# Antibody Fv changes against an AtuA-like ferredoxin-fold domain-containing protein

Target sequence: MSDVLLCDYAHARAGDKGNILSVAVFAYDPEHYAWLARELTVERVAGCLAHRRIGTVRRFELPNLSGLNFVVENALEGGVNASPGIDRHGKSLSYALLDLRLPAPS

Starting Fv, each chain numbered sequentially: VH: EVQLLESGGDLIQPGGSLRLSCAASGVTLSDYAMSWVRQAPGKGLEWVSIILLGGNAKYADSVKGRFTISRDNSKNTLYLQMHSLRAEDTAVYYCARTLDGNELDVWGKGTTVTVSS VL: DIVMTQSPSFLSASVGDRVTITCRASQGIQNLLAWYQQKPGKAPKLLIQAASTLQSGVPSRFSGSGSGTEFTLTISSLQPEDFATYYCQQSIKIRLTFGQGTKVEIK

Backbone model:
């Protein structure tokens, strides 16, 4: 199976509240939602963010929007102002997810 | 304060090569997606390229195969390597920070590339 | 690529006028549209994201609306410093596209 970049199939937005980051990912085409939900797992997202000493990653499905919302605890270690490798509000983390390679949709 | 400063624009003949630089201060470039946008004299804005956090890049069809976006994290600098330049590549080239939602919230001052015989 | 079409391309108005600029997308982009202002000789400046959210420091006379394929930028009472060219940009796809621009001149 050939891999594809997530950015070719979805768009994403990040937000934060204290040390909690949310990242929503939406398939461009509703026909790809099932593929997105199958392939973009909590494990893949946690692996993408492993360098941040993150806590729990939880996933919520938004099928009416063809999207997934990930809630990531401790993504902004020590709060918003203590995250030296990523912007203070986590606004760039969506592009980290969008750079993931996933098995191509059927 | 985030500042972006482009350099490397020049007058060059068709078929030539040129490398543009975008030096950043007040921000770590590797933390963001970064784009190049150009504007031909008297014309509108045209997106040229983006580089993602993992280094994958996308290009406008008009430059694909001729231009390469890259960055050097040790110098906190974004580059646009341009080959096989054409008259229609004549423009002011801006680098810009690209946030989630694909908005361009910080722009440099621009550097001018002129491709002419 | 998603084609963005602005109208009008050129607009002349008096100080105090209400000005409306329209942007149409060739396919649905939800509310993921940005507006930029560019003054002569300067880089563009982000005004509005997500169709209607004003950037910090942007005067409240600027507003945006729309979703799907139709969007508007409104200046409720045009000021002399609003002489500029305005661009819309779809922000749904990573391969960005801009409208052709609307030049606003003060009479």
């Amino acid at each position: 199976m050939s891999d594809v970049l997530l950015c070719d199939y979805a768009h994403a937005r990040a937000g934060d509240k204290g040390n909690i980051l949310s990242v929503a990912v939406f398939a461009y085409d509703p026909e790809h939602y099932a593929w997105l939900a199958r392939e973009l797992t909590v494990e893949r997202v946690a692996g993408c963010l492993a360098h941040r000493r993150i806590g729990t990653v939880r996933r919520f499905e938004l099928p009416n929007l063809s999207g997934l919302n990930f809630v990531v605890e401790n993504a902004l270690e020590g709060g918003v102002n203590a995250s030296p490798g990523i912007d203070r509000h986590g606004k760039s983390l969506s592009y980290a997810l969008l750079d993931l390679r996933l098995p191509a949709p059927s | 304060e985030v500042q972006l400063l482009e350099s490397g624009g020049d007058l060059i003949q068709p078929g030539g090569s040129l490398r543009l630089s975008c030096a950043a201060s007040g921000v770590t470039l590797s933390d963001y997606a970064m784009s190049w946008v150009r504007q031909a004299p008297g014309k509108g804005l045209e997106w040229v390229s983006i580089i993602l956090l993992g280094g994958n890049a996308k290009y406008a069809d008009s430059v694909k195969g001729r231009f390469t976006i890259s960055r050097d994290n040790s110098k906190n600098t974004l580059y646009l390597q341009m080959h096989s330049l054409r008259a229609e590549d004549t423009a002011v080239y801006y680098c810009a920070r690209t946030l989630d939602g694909n908005e361009l919230d910080v722009w440099g001052k621009g550097t001018t590339v002129t491709v002419s015989s | 690529d998603i084609v963005m079409t602005q109208s009008p391309s050129f607009l002349s108005a008096s100080v105090g006028d209400r000005v409306t600029i329209t942007c149409r997308a060739s396919q649905g982009i939800q509310n993921l549209l940005a507006w930029y202002q560019q003054k002569p000789g300067k880089a563009p400046k982000l005004l509005i994201q997500a169709a209607s959210t004003l950037q910090s420091g942007v005067p409240s006379r600027f507003s945006g609306s729309g979703s799907g394929t139709e969007f508007t930028l409104t200046i409720s009472s045009l000021q002399p410093e609003d002489f500029a060219t305005y661009y819309c940009q779809q922000s749904i796809k990573i391969r960005l596209t801009f409208g052709q621009g609307t030049k606003v001149e003060i009479k």

The structures and binding effects described here are computed predictions, not measurements.

## VH p.Tyr32Asn and p.Ala33Ser

In CDR-H1, Tyr32 rests against target Asp87 and Ala33 against target Tyr95. This pair of changes is likely a major setback. The mutant has no reliable modelled pose, perhaps because both replacements offer more polar surfaces for packing. The starting design remains the running best.

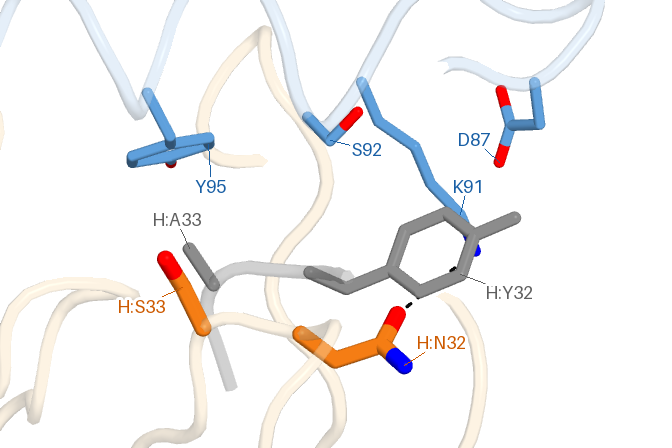
VH p.Tyr32Asn and p.Ala33Ser near target Asp87 and Tyr95, with old side chains gray, new ones orange and target residues blue. Only one of the repeated predictions is pictured each time, with dashes for its possible hydrogen bonds; a bond that most other predictions lack is treated as absent in the text.

## VH p.Asp100Arg; VL p.Ile92Thr

VH Asp100, in CDR-H3, lies against target Arg13 and Lys91 and hydrogen-bonds to the target Ala14 backbone. VL Ile92, in CDR-L3, contacts target His11 and Tyr28. Entry note: this variant is predicted to bind far less tightly than the running best. Its placement is uncertain. Arginine may be repelled by the basic neighbours, while threonine offers less hydrophobic surface.

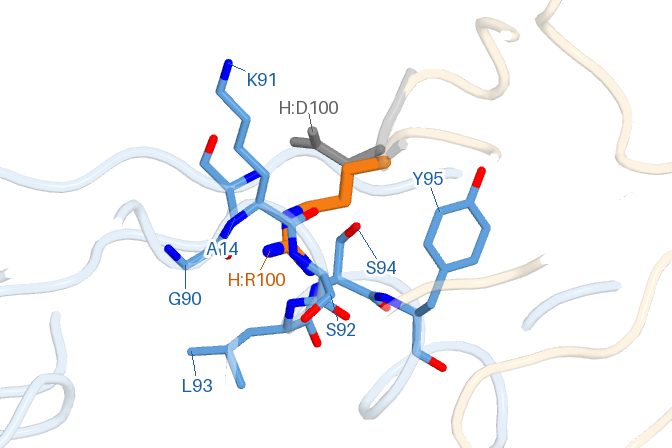
VH p.Asp100Arg, overlaid on the earlier pose, near target Ala14 and Lys91.

## VH p.Thr98Pro and p.Leu99Glu

In CDR-H3, Thr98 packs against target Tyr95. Leu99 meets target Lys91, and its backbone hydrogen-bonds to Tyr95. Against the target, this variant is predicted to perform better than the running best.

Pro98 and Glu99 keep the packing, though the backbone bond is absent here. Proline may stiffen the loop, and glutamate plausibly suits the positive lysine. Both changes carry forward.

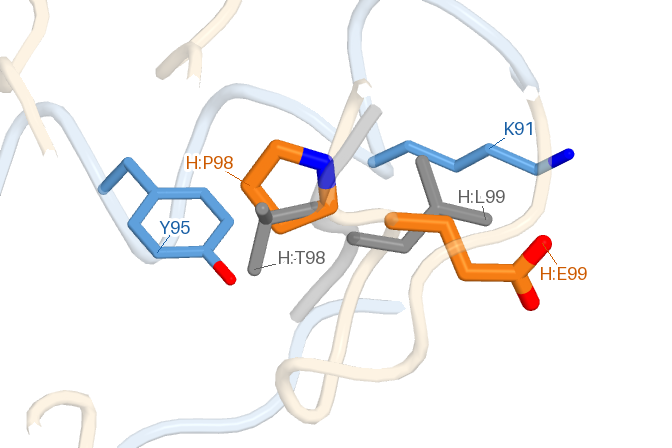
VH p.Thr98Pro and p.Leu99Glu beside target Lys91 and Tyr95.

## VH p.Asn56Tyr, p.Asp100Trp and p.Asn102Asp; VL p.Lys93Met

VH Asn56, in CDR-H2, hydrogen-bonds to target Asp99 and Arg101, VH Asp100 to target Ala14 and Ser94, and VH Asn102 to target Tyr95. VL Lys93 leans on target Tyr28. Versus the running best, this mutant binds much worse in the prediction. No dependable pose emerges. Large aromatics may disrupt sites where short polar side chains fit.

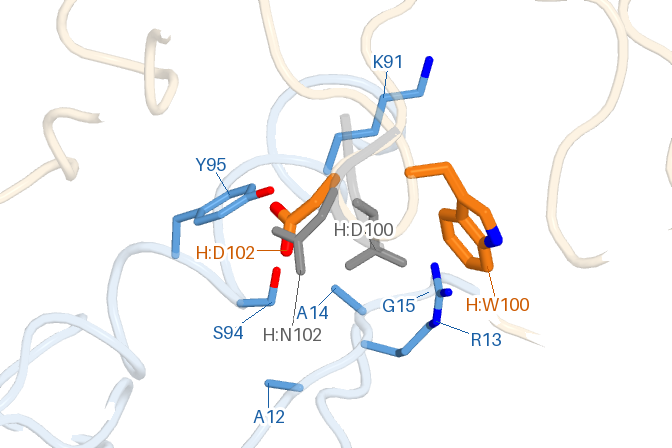
VH p.Asp100Trp and p.Asn102Asp, overlaid on the earlier pose, near target Arg13, Ala14 and Tyr95.

## VH p.Leu52Ile; VL p.Ile94Thr

VH Leu52, in CDR-H2, touches target Asp99, and VL Ile94 touches target Cys7. The combination is likely a large setback. Although the changes look mild, the complex cannot be modelled with confidence. Isoleucine's branching or threonine's polarity may fit this patch poorly.

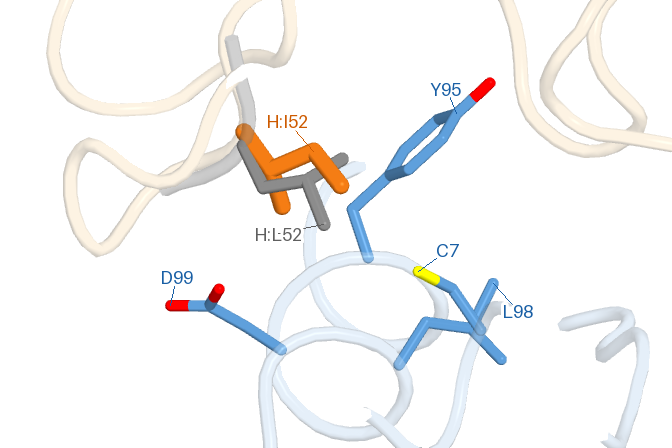
VH p.Leu52Ile near target Cys7, Tyr95 and Asp99.

## VH p.Asp31Tyr, p.Leu52His, p.Gly54Tyr and p.Asn56Trp

The Asp31 backbone hydrogen-bonds to target Ser92. Leu52, Gly54 and Asn56 surround target Asp99, with Asn56 also reaching target Leu5 and Arg101. Entry note: this variant is expected to bind far less tightly than the running best. It has no trustworthy pose, possibly because so many new rings crowd the target helix.

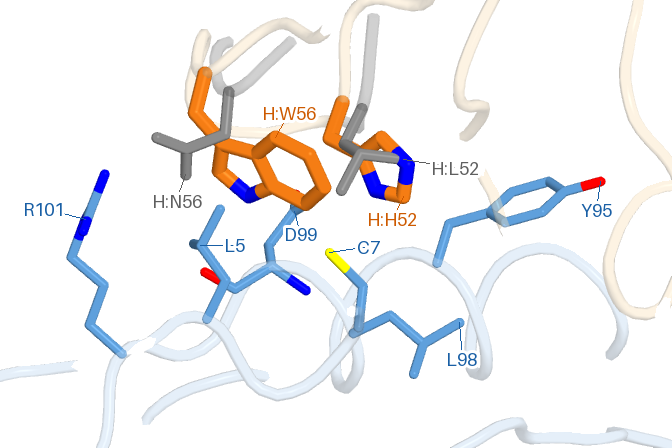
VH p.Leu52His and p.Asn56Trp near target Leu5, Tyr95 and Asp99.

## VL p.Gln30Asn and p.Leu32Phe

In CDR-L1, Gln30 grazes target His11, and Leu32 grazes target His11 and Arg13. Against the target, this variant is predicted to perform worse than the running best. Phe32 packs against both strand residues, but the shorter Asn30 has no lasting contact, and VH Asn56 loses its packing against target Asp99. The ring may shift the fit elsewhere.

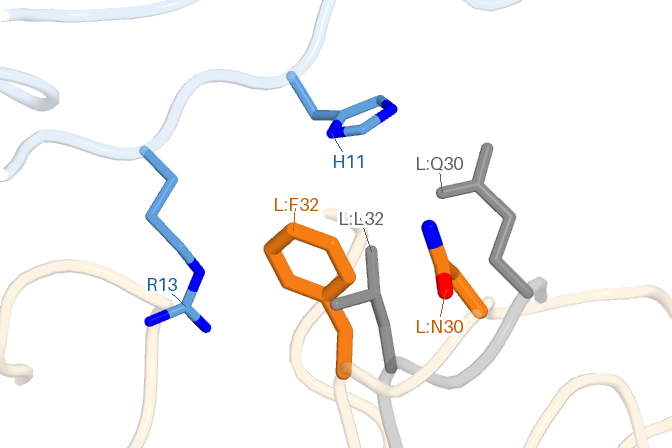
VL p.Gln30Asn and p.Leu32Phe near target His11 and Arg13.

## VH p.Gly54Lys and p.Glu103Thr; VL p.Asn31Asp and p.Ile92Leu

VH Gly54 makes a backbone hydrogen bond to target Asp99, and VH Glu103 forms a salt bridge with target Arg13. VL Asn31 has no regular partner, while VL Ile92 packs against target His11 and bonds through its backbone to target Tyr28. Versus the running best, this mutant is predicted to bind better.

VH Lys54 and VL Leu92 keep those contacts and add packing against target Asp99 and Tyr28, respectively. VH Thr103 and VL Asp31 make no steady contact. The extra packing may outweigh the lost salt bridge, and all four changes carry forward.

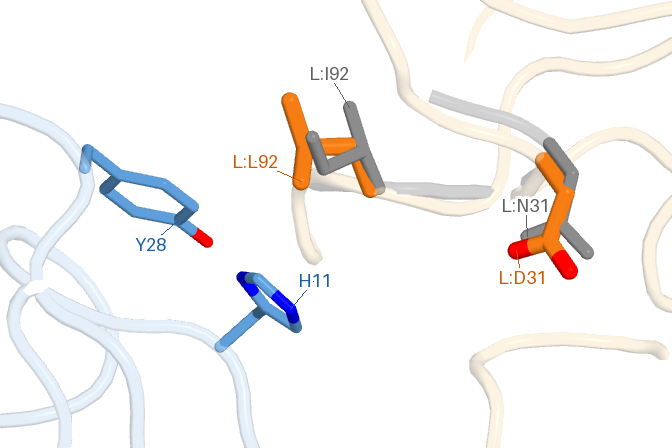
VL p.Ile92Leu and p.Asn31Asp, with target His11 and Tyr28.

## VH p.Tyr32Phe, p.Leu52Phe and p.Glu99Pro; VL p.Leu32Phe

VH Tyr32 now only brushes target Arg88, Lys91 and Ser92. VH Leu52 touches target Asp99, VH Glu99 pairs with target Lys91, and VL Leu32 meets target His11. This set is likely a setback.

All three phenylalanines add packing, with VH Phe52 reaching target Cys7 and Tyr95. However, VH Glu99 and Asp105 no longer supply salt bridges to target Lys91, nor VH Asp100 to target Arg13. These losses may outweigh the packing and a new bridge from VL Asp31 to Arg13.

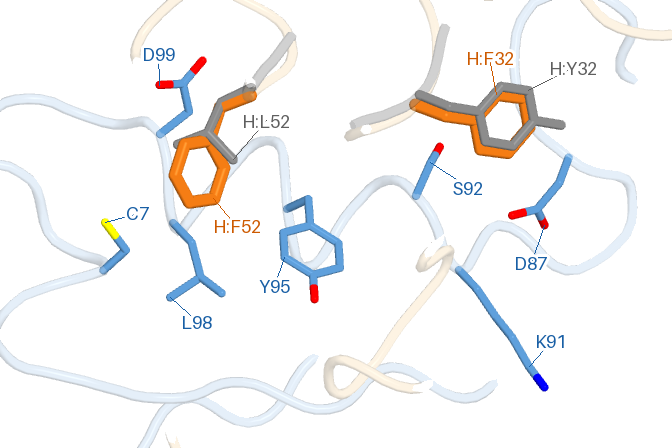
VH p.Tyr32Phe and p.Leu52Phe near target Cys7, Asp87, Ser92 and Tyr95.

## VH p.Thr28Ile, p.Ala33Leu and p.Gly101Glu; VL p.Leu96Ile

VH Ala33 contacts target Tyr95, and VH Gly101 skims target Arg13. VH Thr28 and VL Leu96 have no steady partners. Entry note: this variant is predicted to bind about as tightly as the running best.

VH Leu33 keeps the packing and VH Glu101 forms a salt bridge with Arg13. Lost hydrogen bonds, from VH Asp31 to target Ser92 and VH Asn56 to target Asp99, may cancel the gain. The changes are not kept.

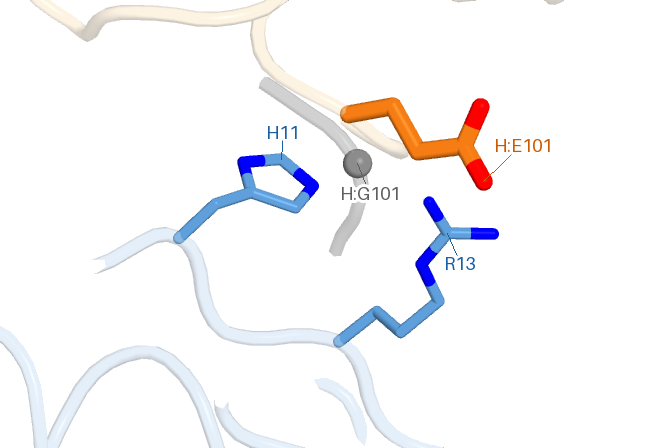
VH p.Gly101Glu beside target His11 and Arg13.

## VH p.Leu53Phe, p.Asp100Pro and p.Gly101Ala; VL p.Ile94Thr

VH Leu53 contacts target Ala96 and Asp99. VH Asp100 bonds to target Arg13, Ala14, Lys91 and Ser94, with VH Gly101 just touching Arg13. VL Ile94 covers target Cys7 and Tyr95. Against the target, this variant is expected to perform far worse than the running best.

No convincing pose is found. Proline lacks both the carboxylate and the backbone NH of aspartate, a plausible cause, but VL p.Ile94Thr is also shared with an earlier large loss.

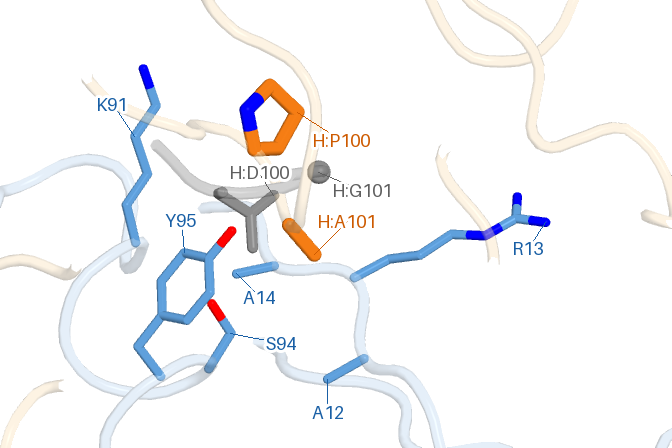
VH p.Asp100Pro and p.Gly101Ala near target Arg13, Ala14, Lys91 and Ser94.

## VH p.Lys54Ala and p.Thr103Val; VL p.Gln30Ile and p.Ile94Val

VH Lys54 contacts target Asp99, while VH Thr103 has no steady partner. VL Gln30 grazes target His11, and VL Ile94 meets target Cys7 and Tyr95. Versus the running best, this mutant is predicted to bind about equally well.

VH Ala54 retains the backbone bond to Asp99, suggesting that lysine's charge is dispensable. VL Val94 still reaches Cys7, and the other new residues make no lasting contact. The running best stands.

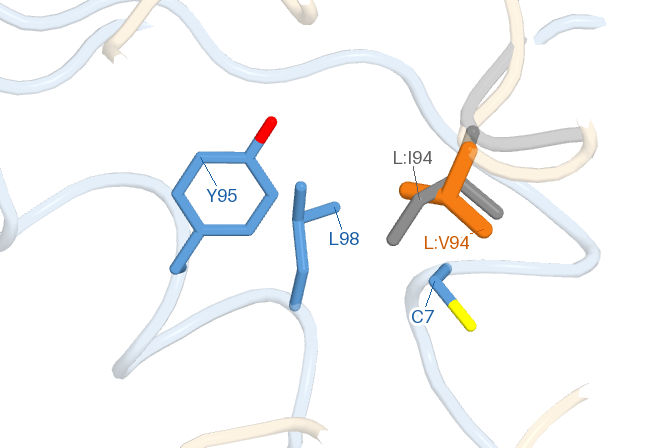
VL p.Ile94Val near target Cys7 and Tyr95.

## VH p.Leu52Phe; VL p.Ser91Gly, p.Ile94Val and p.Leu96Thr

VH Leu52 touches target Asp99, and VL Ile94 touches target Cys7 and Tyr95. VL Ser91 and Leu96 have no regular target contact. This combination is likely an improvement.

VH Phe52 spans target Cys7, Tyr95 and Asp99 as VL Val94 recedes, and VH Ile50 joins the packing against Tyr95. VL Gln30 hydrogen-bonds to target His11, and VL Asp31 takes over the target Arg13 salt bridge from VH Asp100. Phe52 also appears in an earlier losing mutant, so any benefit may depend on its neighbours and on keeping VH Glu99. All four changes carry forward.

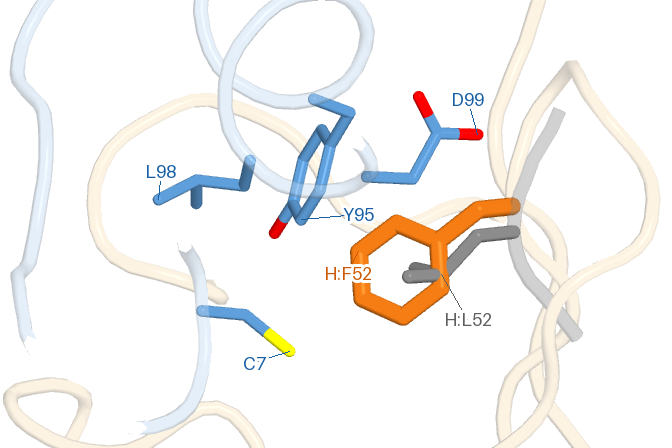
VH p.Leu52Phe beside target Cys7, Tyr95 and Asp99.

## VH p.Phe52Tyr; VL p.Lys93Gln

VH Phe52 lies across target Cys7, Tyr95 and Asp99, and VL Lys93 lies against target Tyr28. Entry note: this variant is predicted to bind less tightly than the running best. VH Tyr52 keeps the same partners, while VL Gln93 only brushes Tyr28. Either the reduced packing or a poorly accommodated hydroxyl could be responsible.

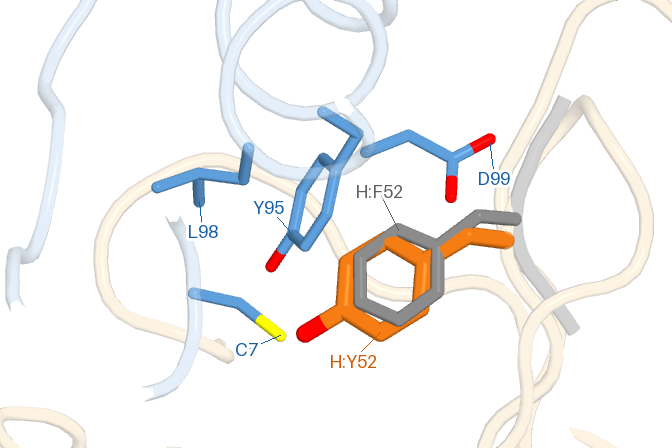
VH p.Phe52Tyr near target Cys7, Tyr95 and Asp99.

## VH p.Phe52His, p.Leu53Val, p.Gly55Ser and p.Asn56Val

Phe52 and Leu53 pack against target Tyr95 and its neighbours, Gly55 skims target Asp99, and Asn56 hydrogen-bonds to target Asp99 and Arg101. Against the target, this variant is predicted to perform far worse than the running best.

His52 adds a hydrogen bond to Asp99, and Ser55 stays marginal. Val53 trades target Tyr95, Ala96 and Asp99 for Ser92, while Val56 packs without asparagine's hydrogen bonds. The valines probably give up more than histidine gains.

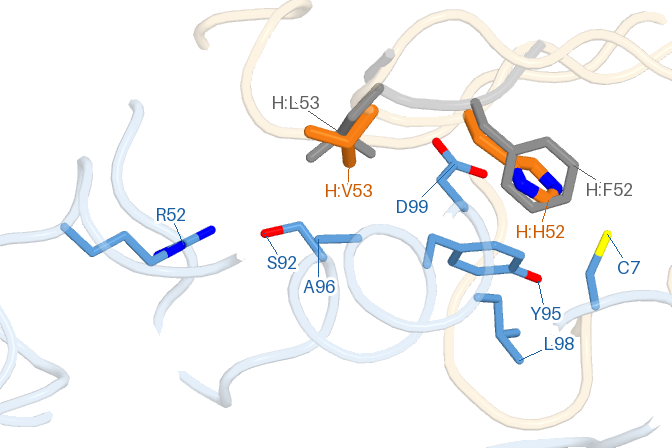
VH p.Phe52His and p.Leu53Val near target Ser92, Tyr95, Ala96 and Asp99.

## VH p.Asn56Ser, p.Lys58Arg and p.Pro98Gln; VL p.Asp31Lys

VH Asn56 bonds to target Asp99 and Arg101, and VH Pro98 packs against target Tyr95. Salt bridges join VH Lys58 to target Asp8 and VL Asp31 to target Arg13. Versus the running best, this mutant is expected to bind worse.

VH Arg58 preserves its bridge, but VH Ser56 reaches only target Leu5 and VH Gln98 hardly meets Tyr95. VL Lys31 loses Arg13, which pairs with VH Asp100 again. Several losses probably add up.

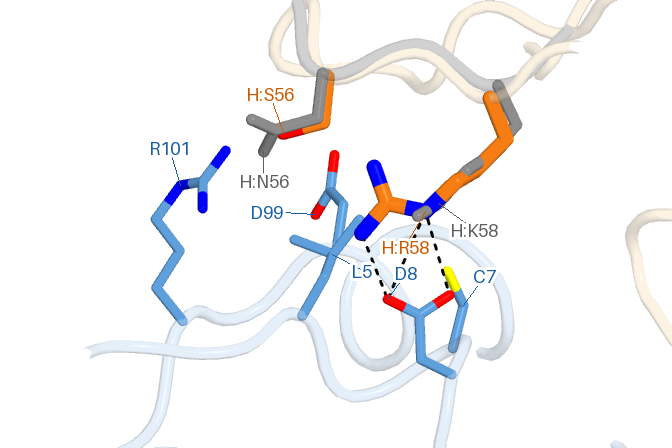
VH p.Asn56Ser and p.Lys58Arg near target Leu5, Asp8, Asp99 and Arg101.

## VH p.Arg97Tyr and p.Asp100Trp

In CDR-H3, Arg97 sits close to the similarly charged target Lys91. Asp100 packs against target Arg13 and Ala14 and hydrogen-bonds to the Ala14 backbone. This pair is likely a setback. Tyr97 removes the like-charge pairing without making a contact, and Trp100 touches only Arg13. Losing the Ala14 bond may cost more than the relieved repulsion returns.

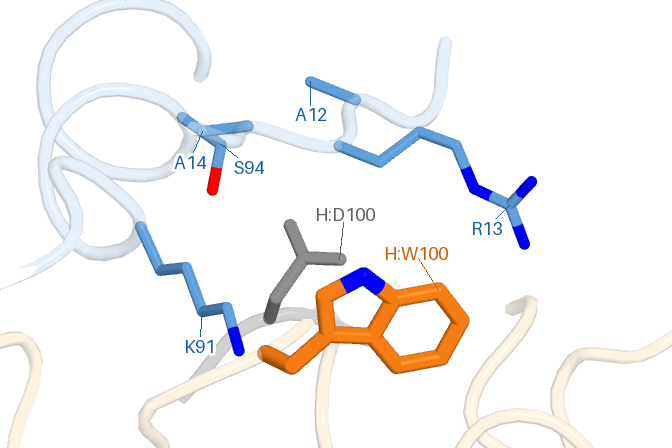
VH p.Arg97Tyr's companion change, VH p.Asp100Trp, near target Arg13 and Ala14.

## Final design

The best design carries VH p.Leu52Phe, p.Gly54Lys, p.Thr98Pro, p.Leu99Glu and p.Glu103Thr, with VL p.Asn31Asp, p.Ser91Gly, p.Ile92Leu, p.Ile94Val and p.Leu96Thr. It is predicted to bind far better than the start, with a confidently modelled interface.

Final sequence: VH: EVQLLESGGDLIQPGGSLRLSCAASGVTLSDYAMSWVRQAPGKGLEWVSIIFLKGNAKYADSVKGRFTISRDNSKNTLYLQMHSLRAEDTAVYYCARPEDGNTLDVWGKGTTVTVSS VL: DIVMTQSPSFLSASVGDRVTITCRASQGIQDLLAWYQQKPGKAPKLLIQAASTLQSGVPSRFSGSGSGTEFTLTISSLQPEDFATYYCQQGLKVRTTFGQGTKVEIK

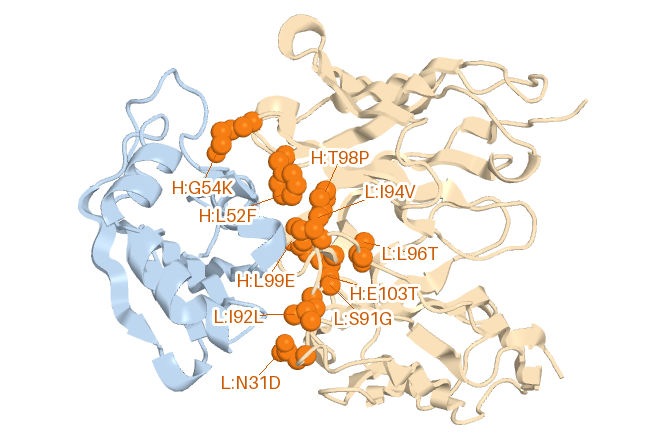
The final complex, with the target pale blue, the binder pale orange and side chains that differ from the start as orange spheres.

## What the target wants

Every mutant combines changes, so preferences at single positions are inferences. The predictions favor nonpolar packing around target Tyr95, supplied by VH Ala33, Ile50, Phe52, Leu53 and Pro98. Near target Asp99 and Arg101, they favor CDR-H2 backbone hydrogen bonds and the amide of VH Asn56, while VH position 54 tolerates lysine or alanine.

The basic patch favors acids: VH Glu99 and Asp105 for target Lys91, VL Asp31 for target Arg13, and VH Asp100 by the target Ala14 backbone. Target Asp8 suits a positive side chain at VH position 58. Target His11 and Tyr28 suit packing from VL Leu32, Leu92 and Lys93.

The predictions argue against replacing VH Asn56 or Asp100, crowding CDR-H2 with rings, and placing histidine at VH position 52, phenylalanine at VL position 32 or threonine at VL position 94. Extra packing appears to help only when the main polar contacts survive.